# Reading a nanobody's interface with the copper chaperone PCu(A)C

The starting design is a 115-residue nanobody that sits against the Streptomyces copper chaperone PCu(A)C mainly through its CDR3 loop, with support from CDR2. All structures and binding outcomes here come from computation, not from laboratory measurement.

Target sequence: MSARPSRAARRPLAAVACGAALTLALGACSSSGDDGGAGGGKGKGTASDSSRPQLKISGAYVPQPPTDKMAGGFLTVRNSGGTADELTSVSSDVAGEVEIHRTVKQRMEKVDSLRVPAHGTLTLGRGGNHLMLMDLERKPVKGQTVTFVLHFAESGSVTVKAPVEATNYTPEK

Starting nanobody: QLQLVESGGGLVQAGGSMRLSCAASRNVVDDSMGWHRQAPGKQRELVAKIYGGDTEYADSVKGRFTISRDNTKNTVYLQMNSLKVEDTAVYYCAAFDFVDFTAYWGQGTQVTVSS

Numbering is sequential along each chain and follows no antibody scheme. In CDR3, F96 rests on target P66 and T167, F98 on target M70, M108 and M132, and F101 on target G72, F74, H130 and M132. Binder V99 lies against target T103 and G127, and hydrogen bonds tie the loop's backbone to target R126, G127 and N168. In CDR2, K49 hydrogen-bonds to the backbone of target P66, and Y51 leans on target M70.

Each variant is made from the baseline, the best design so far, and compared with it.

## CDR2 and the CDR3 loop

Is Y51I+A103L a gain, a loss or neutral for predicted binding?

Result: A gain, and both changes enter the baseline. In CDR3, L103 keeps alanine's backbone hydrogen bond to target N168, and its longer side chain reaches target T167. In CDR2, I51 only grazes target K69 and M70, giving up the tyrosine's packing. The added leucine contact is a plausible cause, but the two changes are not separated.

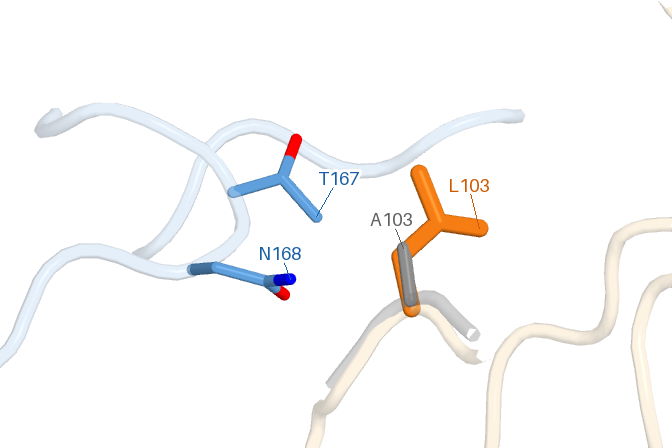
A103L beside target T167 and N168, with the old side chain in gray, the new one in orange and target residues in blue. These views use one predicted model apiece and draw its polar contacts as dashes; some don't hold up in repeat predictions, and the text doesn't count them.

Should D54L+D100S be considered a predicted gain-of-binding variant?

Result: No, it is predicted to lose binding, so the baseline stands. Binder D54 forms a salt bridge with target K69, which uncharged leucine cannot replace. Binder S100 retains the backbone hydrogen bond to target R126. Removing negative charge near two positive target residues may explain the loss, though either change could be responsible.

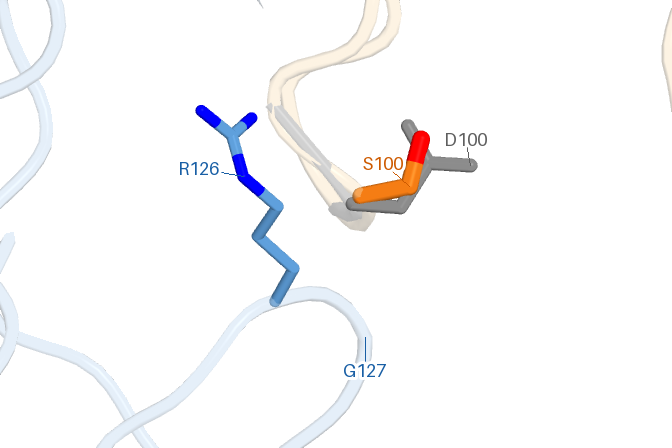
D100S beside target R126 and G127.

Does D100R represent an improvement in modelled binding?

Result: No, a regression, and D100 stays. The backbone hydrogen bond to target R126 survives, so the contacts alone do not explain it. One reasonable inference is electrostatic: a positive side chain now replaces a negative one near the target's arginine.

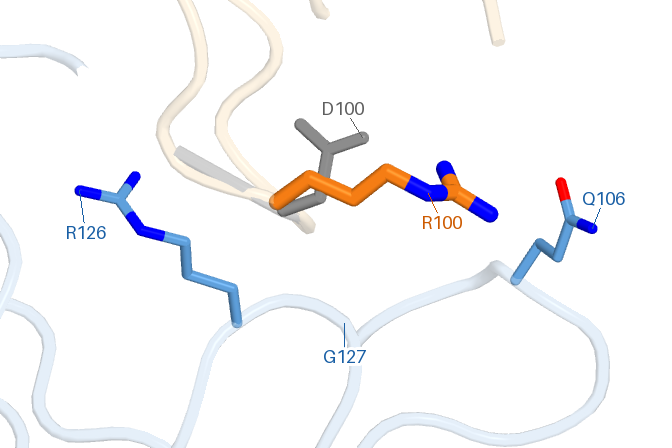
D100R with target Q106, R126 and G127.

True or false: D54E+F98W+F101D would boost predicted affinity.

Result: False; predicted affinity falls sharply, and the variant is dropped. It has no reliable placement on the target, so its contacts cannot be read. Binder F101D puts a charge where a ring meets target F74, H130 and M132, which is probably costly. However, F98W also enlarges a ring lying against target methionines, and D54E lengthens the partner of target K69.

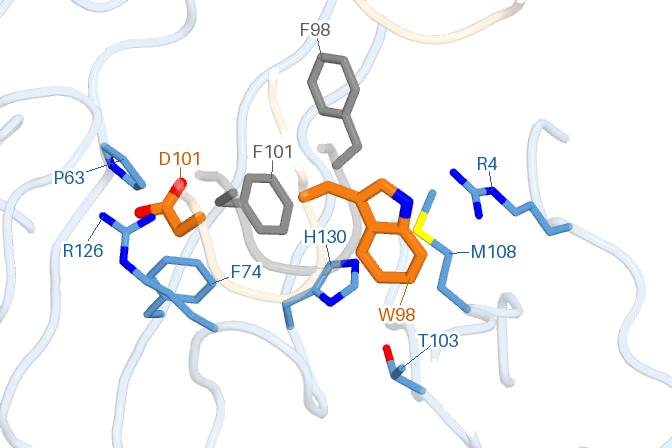
F101D+F98W laid onto the earlier design's pose, with target R4, P63, F74, T103, M108, R126 and H130.

Is the nanobody expected to bind better with I51N?

Result: No, about the same, and the baseline keeps I51. Isoleucine skims target K69 and M70, while asparagine just brushes target T67. With so little contact, this CDR2 position seems indifferent to the swap from nonpolar to polar.

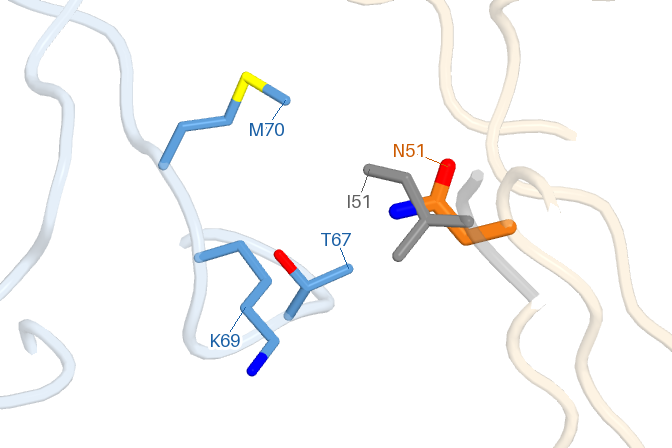
I51N near target T67, K69 and M70.

How would you label D30E+I51S+V99D for computed binding: gain, loss or neutral?

Result: Loss, and none of the changes is kept. Binder position 30 has no stable target contact before or after, and S51 loses an already faint one. Binder D99 gains a hydrogen bond to the backbone of target M108, but gives up valine's packing on target T103 and its backbone pairing with G127. That trade is the likeliest cause, although it is not tested alone.

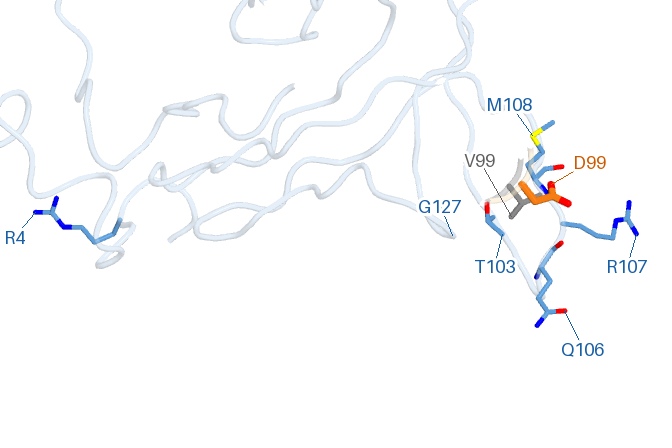
V99D among target R4, T103, Q106, R107, M108 and G127.

Should V99L+T102K+L103Y count as a gain in predicted binding?

Result: No, it counts as a loss, leaving the baseline unchanged. Binder L99 keeps its bond to target G127 but shifts from T103 toward Q106 and R107. Binder K102 brings a positive charge near target R126, hardly contacting it. Binder Y103 reaches target P66 but loses the hydrogen bond to N168. Binder E56 also comes close to the like-charged target D68, so the blame cannot be assigned.

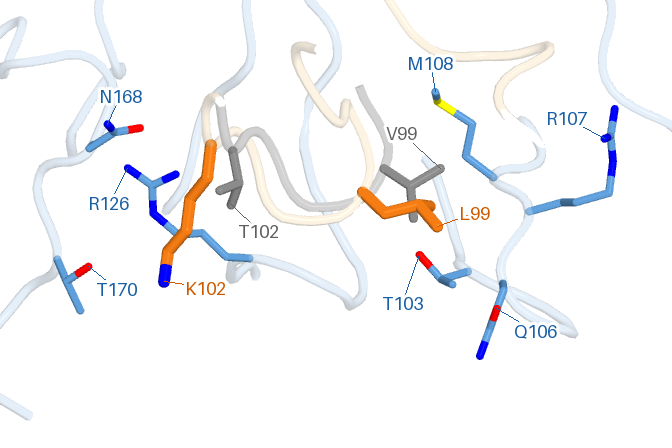
V99L+T102K with target T103, Q106, R107, M108, R126, N168 and T170.

## Along CDR3

Does T102I represent an improvement in computed binding?

Result: Yes, an improvement, and I102 joins the baseline. Threonine only brushes target R126 and N168, whereas isoleucine settles against both. Even charged and polar residues have carbon segments, and the larger nonpolar side chain probably covers them better. The gain comes despite binder E56 approaching target D68.

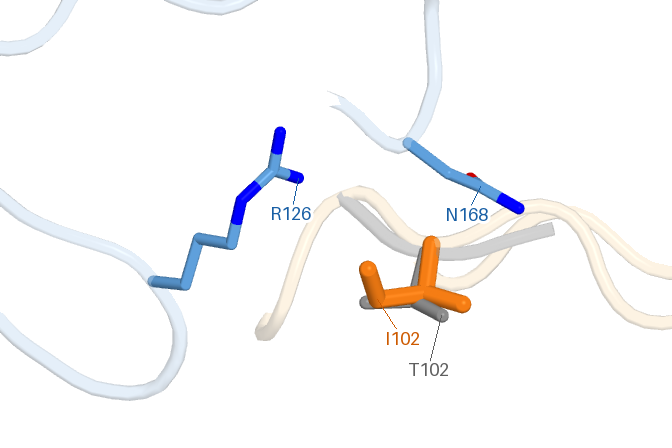
T102I beside target R126 and N168.

True or false: V99S would raise the nanobody's expected affinity.

Result: False; expected affinity goes down, and V99 stays. Serine preserves the backbone pairing with target G127 but loses valine's packing on target T103, Q106 and G127. Binder D100 now rests on target R126, and binder E56 moves clear of target D68, yet these do not compensate. Side-chain packing at position 99 appears to matter alongside the backbone bond.

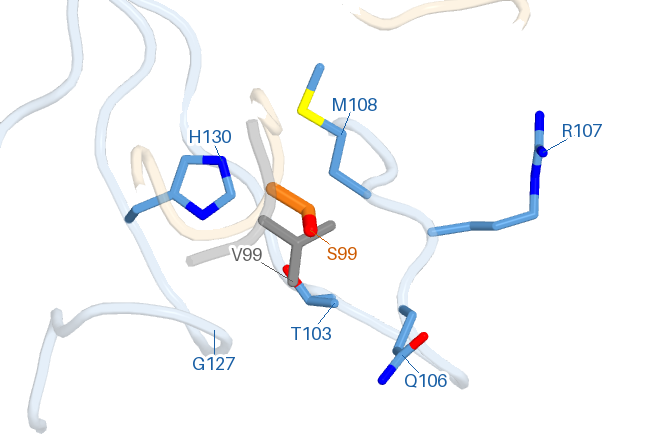
V99S with target T103, Q106, R107, M108, G127 and H130.

Is binding predicted to be better with F96S+D100L+L103I?

Result: No, far worse, and the baseline holds. No trustworthy pose emerges, leaving only the old contacts to reason from. F96S removes the ring that covers target P66 and T167, D100L removes a negative charge near target R126, and L103I moves a side-chain branch closer to the backbone that bonds to target N168. Any of these could contribute.

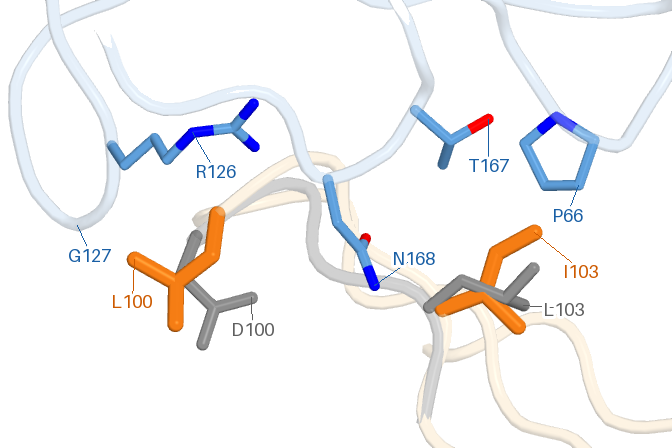
D100L+L103I laid onto the earlier design's pose, with target P66, R126, G127, T167 and N168.

Gain, loss or neutral: what does F98Q+L103W do to modelled binding?

Result: A large loss, and neither change is carried forward. The variant's position on the target is uncertain. In the baseline, F98 nestles among target M70, M108 and M132, whose flexible, sulfur-containing side chains suit an aromatic ring. Polar glutamine is probably a poor substitute, though the bulky binder W103 may also fit badly beside target T167.

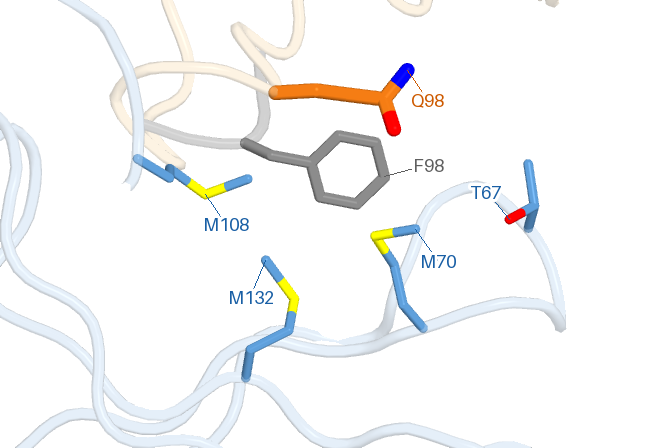
F98Q with target T67, M70, M108 and M132.

## CDR1 and the surface around target P66

Should S32L be considered a gain-of-binding variant in the predictions?

Result: Yes, it is predicted to gain binding and becomes the baseline. Serine at this CDR1 position makes no lasting contact, while leucine reaches target P66 and T67. The proline ring and threonine methyl group offer nonpolar surface, so leucine plausibly extends the patch that binder F96 already uses.

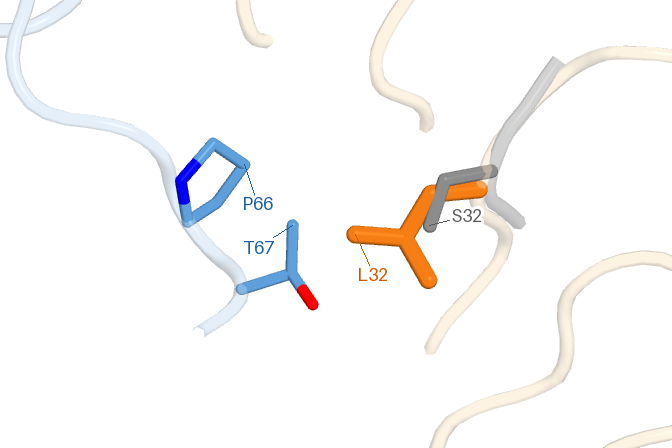
S32L beside target P66 and T67.

Does V28I+F96Y+D97N improve predicted binding to the target?

Result: Yes, and all three changes pass into the baseline. Binder Y96 covers target P66 and T167 as phenylalanine does, and binder positions 28 and 97 have no consistent target contact before or after. Binder F98 gains a backbone hydrogen bond to target H130. The loop may settle differently, but the contacts do not reveal which change is responsible.

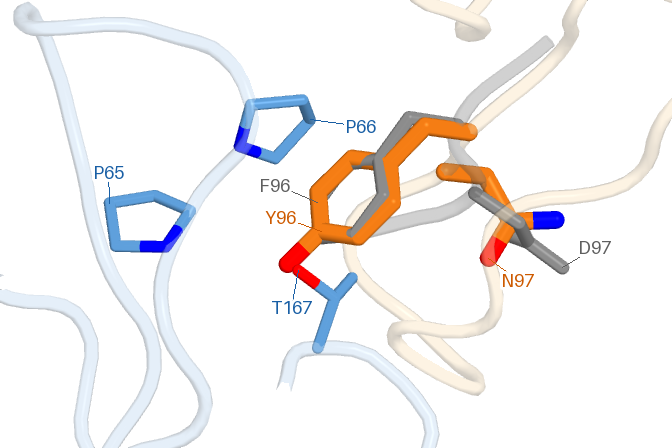
F96Y+D97N near target P65, P66 and T167.

True or false: L103Y on its own would boost computed affinity.

Result: False; computed affinity drops, and L103 stays. Tyrosine lies against target P66 and T167, but the backbone hydrogen bond to target N168 disappears. The ring may be awkward for the loop to accommodate, so extra contact need not mean a better fit.

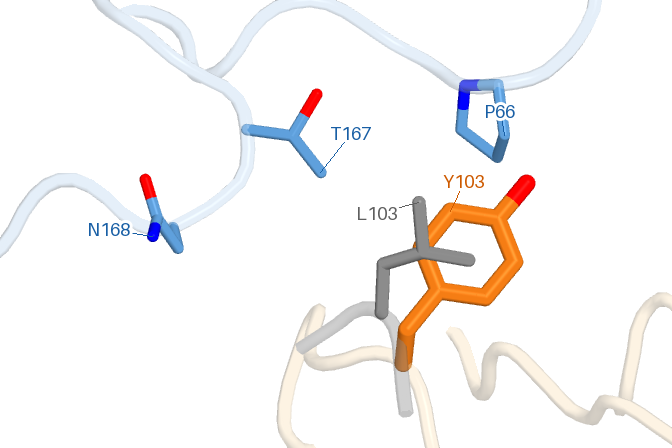
L103Y with target P66, T167 and N168.

## CDR3 beside target G127

Is the nanobody expected to bind better with V99P+D100M+L103Y?

Result: No, far worse, and the variant is set aside. Binder P99 still meets target T103 and G127, M100 adds packing on target R126 and G127, and Y103 this time keeps the bond to target N168. However, binder F98 loses its bond to target H130. These contacts hardly explain so large a drop. Proline's rigidity, the missing negative charge and tyrosine's bulk may all play a part.

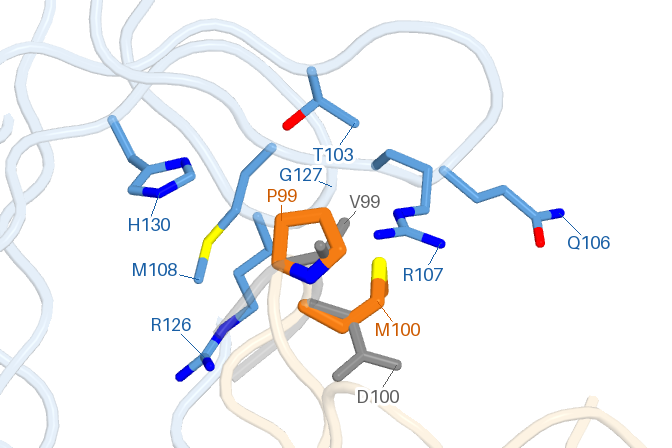
V99P+D100M with target T103, Q106, R107, M108, R126, G127 and H130.

Is V99Y a gain, a loss or neutral for modelled binding?

Result: Neutral, so the baseline keeps V99. Tyrosine retains the packing on target T103 and the backbone pairing with G127, while trading its other packing for target Q106. Binder F98 and D100 pick up contact with target T67 and R126 respectively, but binder D30 loses a salt bridge to target R107. There seems to be room for a ring here, with no net benefit.

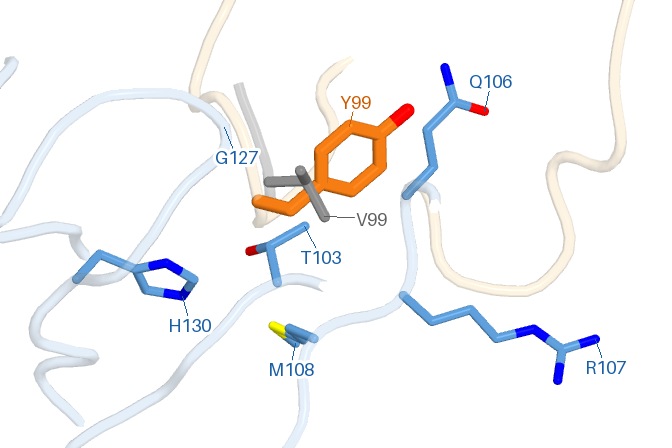
V99Y among target T103, Q106, R107, M108, G127 and H130.

## The whole interface

The best design carries V28I+S32L+Y51I+F96Y+D97N+T102I+A103L. Its predicted binding is far better than that of the start, and its interface is modelled with confidence.

Final nanobody: QLQLVESGGGLVQAGGSMRLSCAASRNIVDDLMGWHRQAPGKQRELVAKIIGGDTEYADSVKGRFTISRDNTKNTVYLQMNSLKVEDTAVYYCAAYNFVDFILYWGQGTQVTVSS

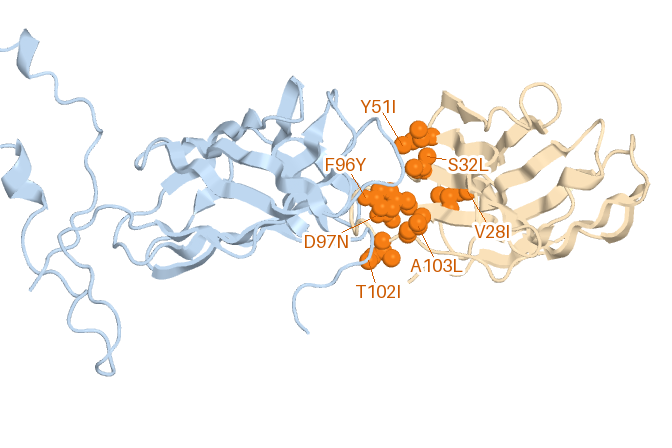
The final complex, with the target in pale blue, the binder in pale orange and the side chains that differ from the start as orange spheres.

The predictions favor a CDR3 whose backbone hydrogen-bonds to target R126, G127, H130 and N168, and whose aromatic rings cover nonpolar surface: F98 among the target's methionines, F101 by target F74 and M132, and tyrosine or phenylalanine at 96 on target P66 and T167. Variants that replace these rings with nonaromatic polar residues fare far worse, though always in company with other changes.

Around that core, they favor medium-sized nonpolar side chains. The clearest cases are binder L32 on target P66 and T67, and binder I102 on target R126 and N168. Binder position 99 appears to need both packing on target T103 and pairing with G127, which valine and tyrosine supply about equally well. Leucine suits binder position 103, while 51 accepts isoleucine or asparagine.

The predictions also favor keeping binder D100 near target R126 and, less certainly, binder D54 near target K69. On the binder, they argue against serine at 99, arginine at 100 and tyrosine at 103. On the weaker evidence of combined changes, they also argue against proline or aspartate at 99 and tryptophan at 103.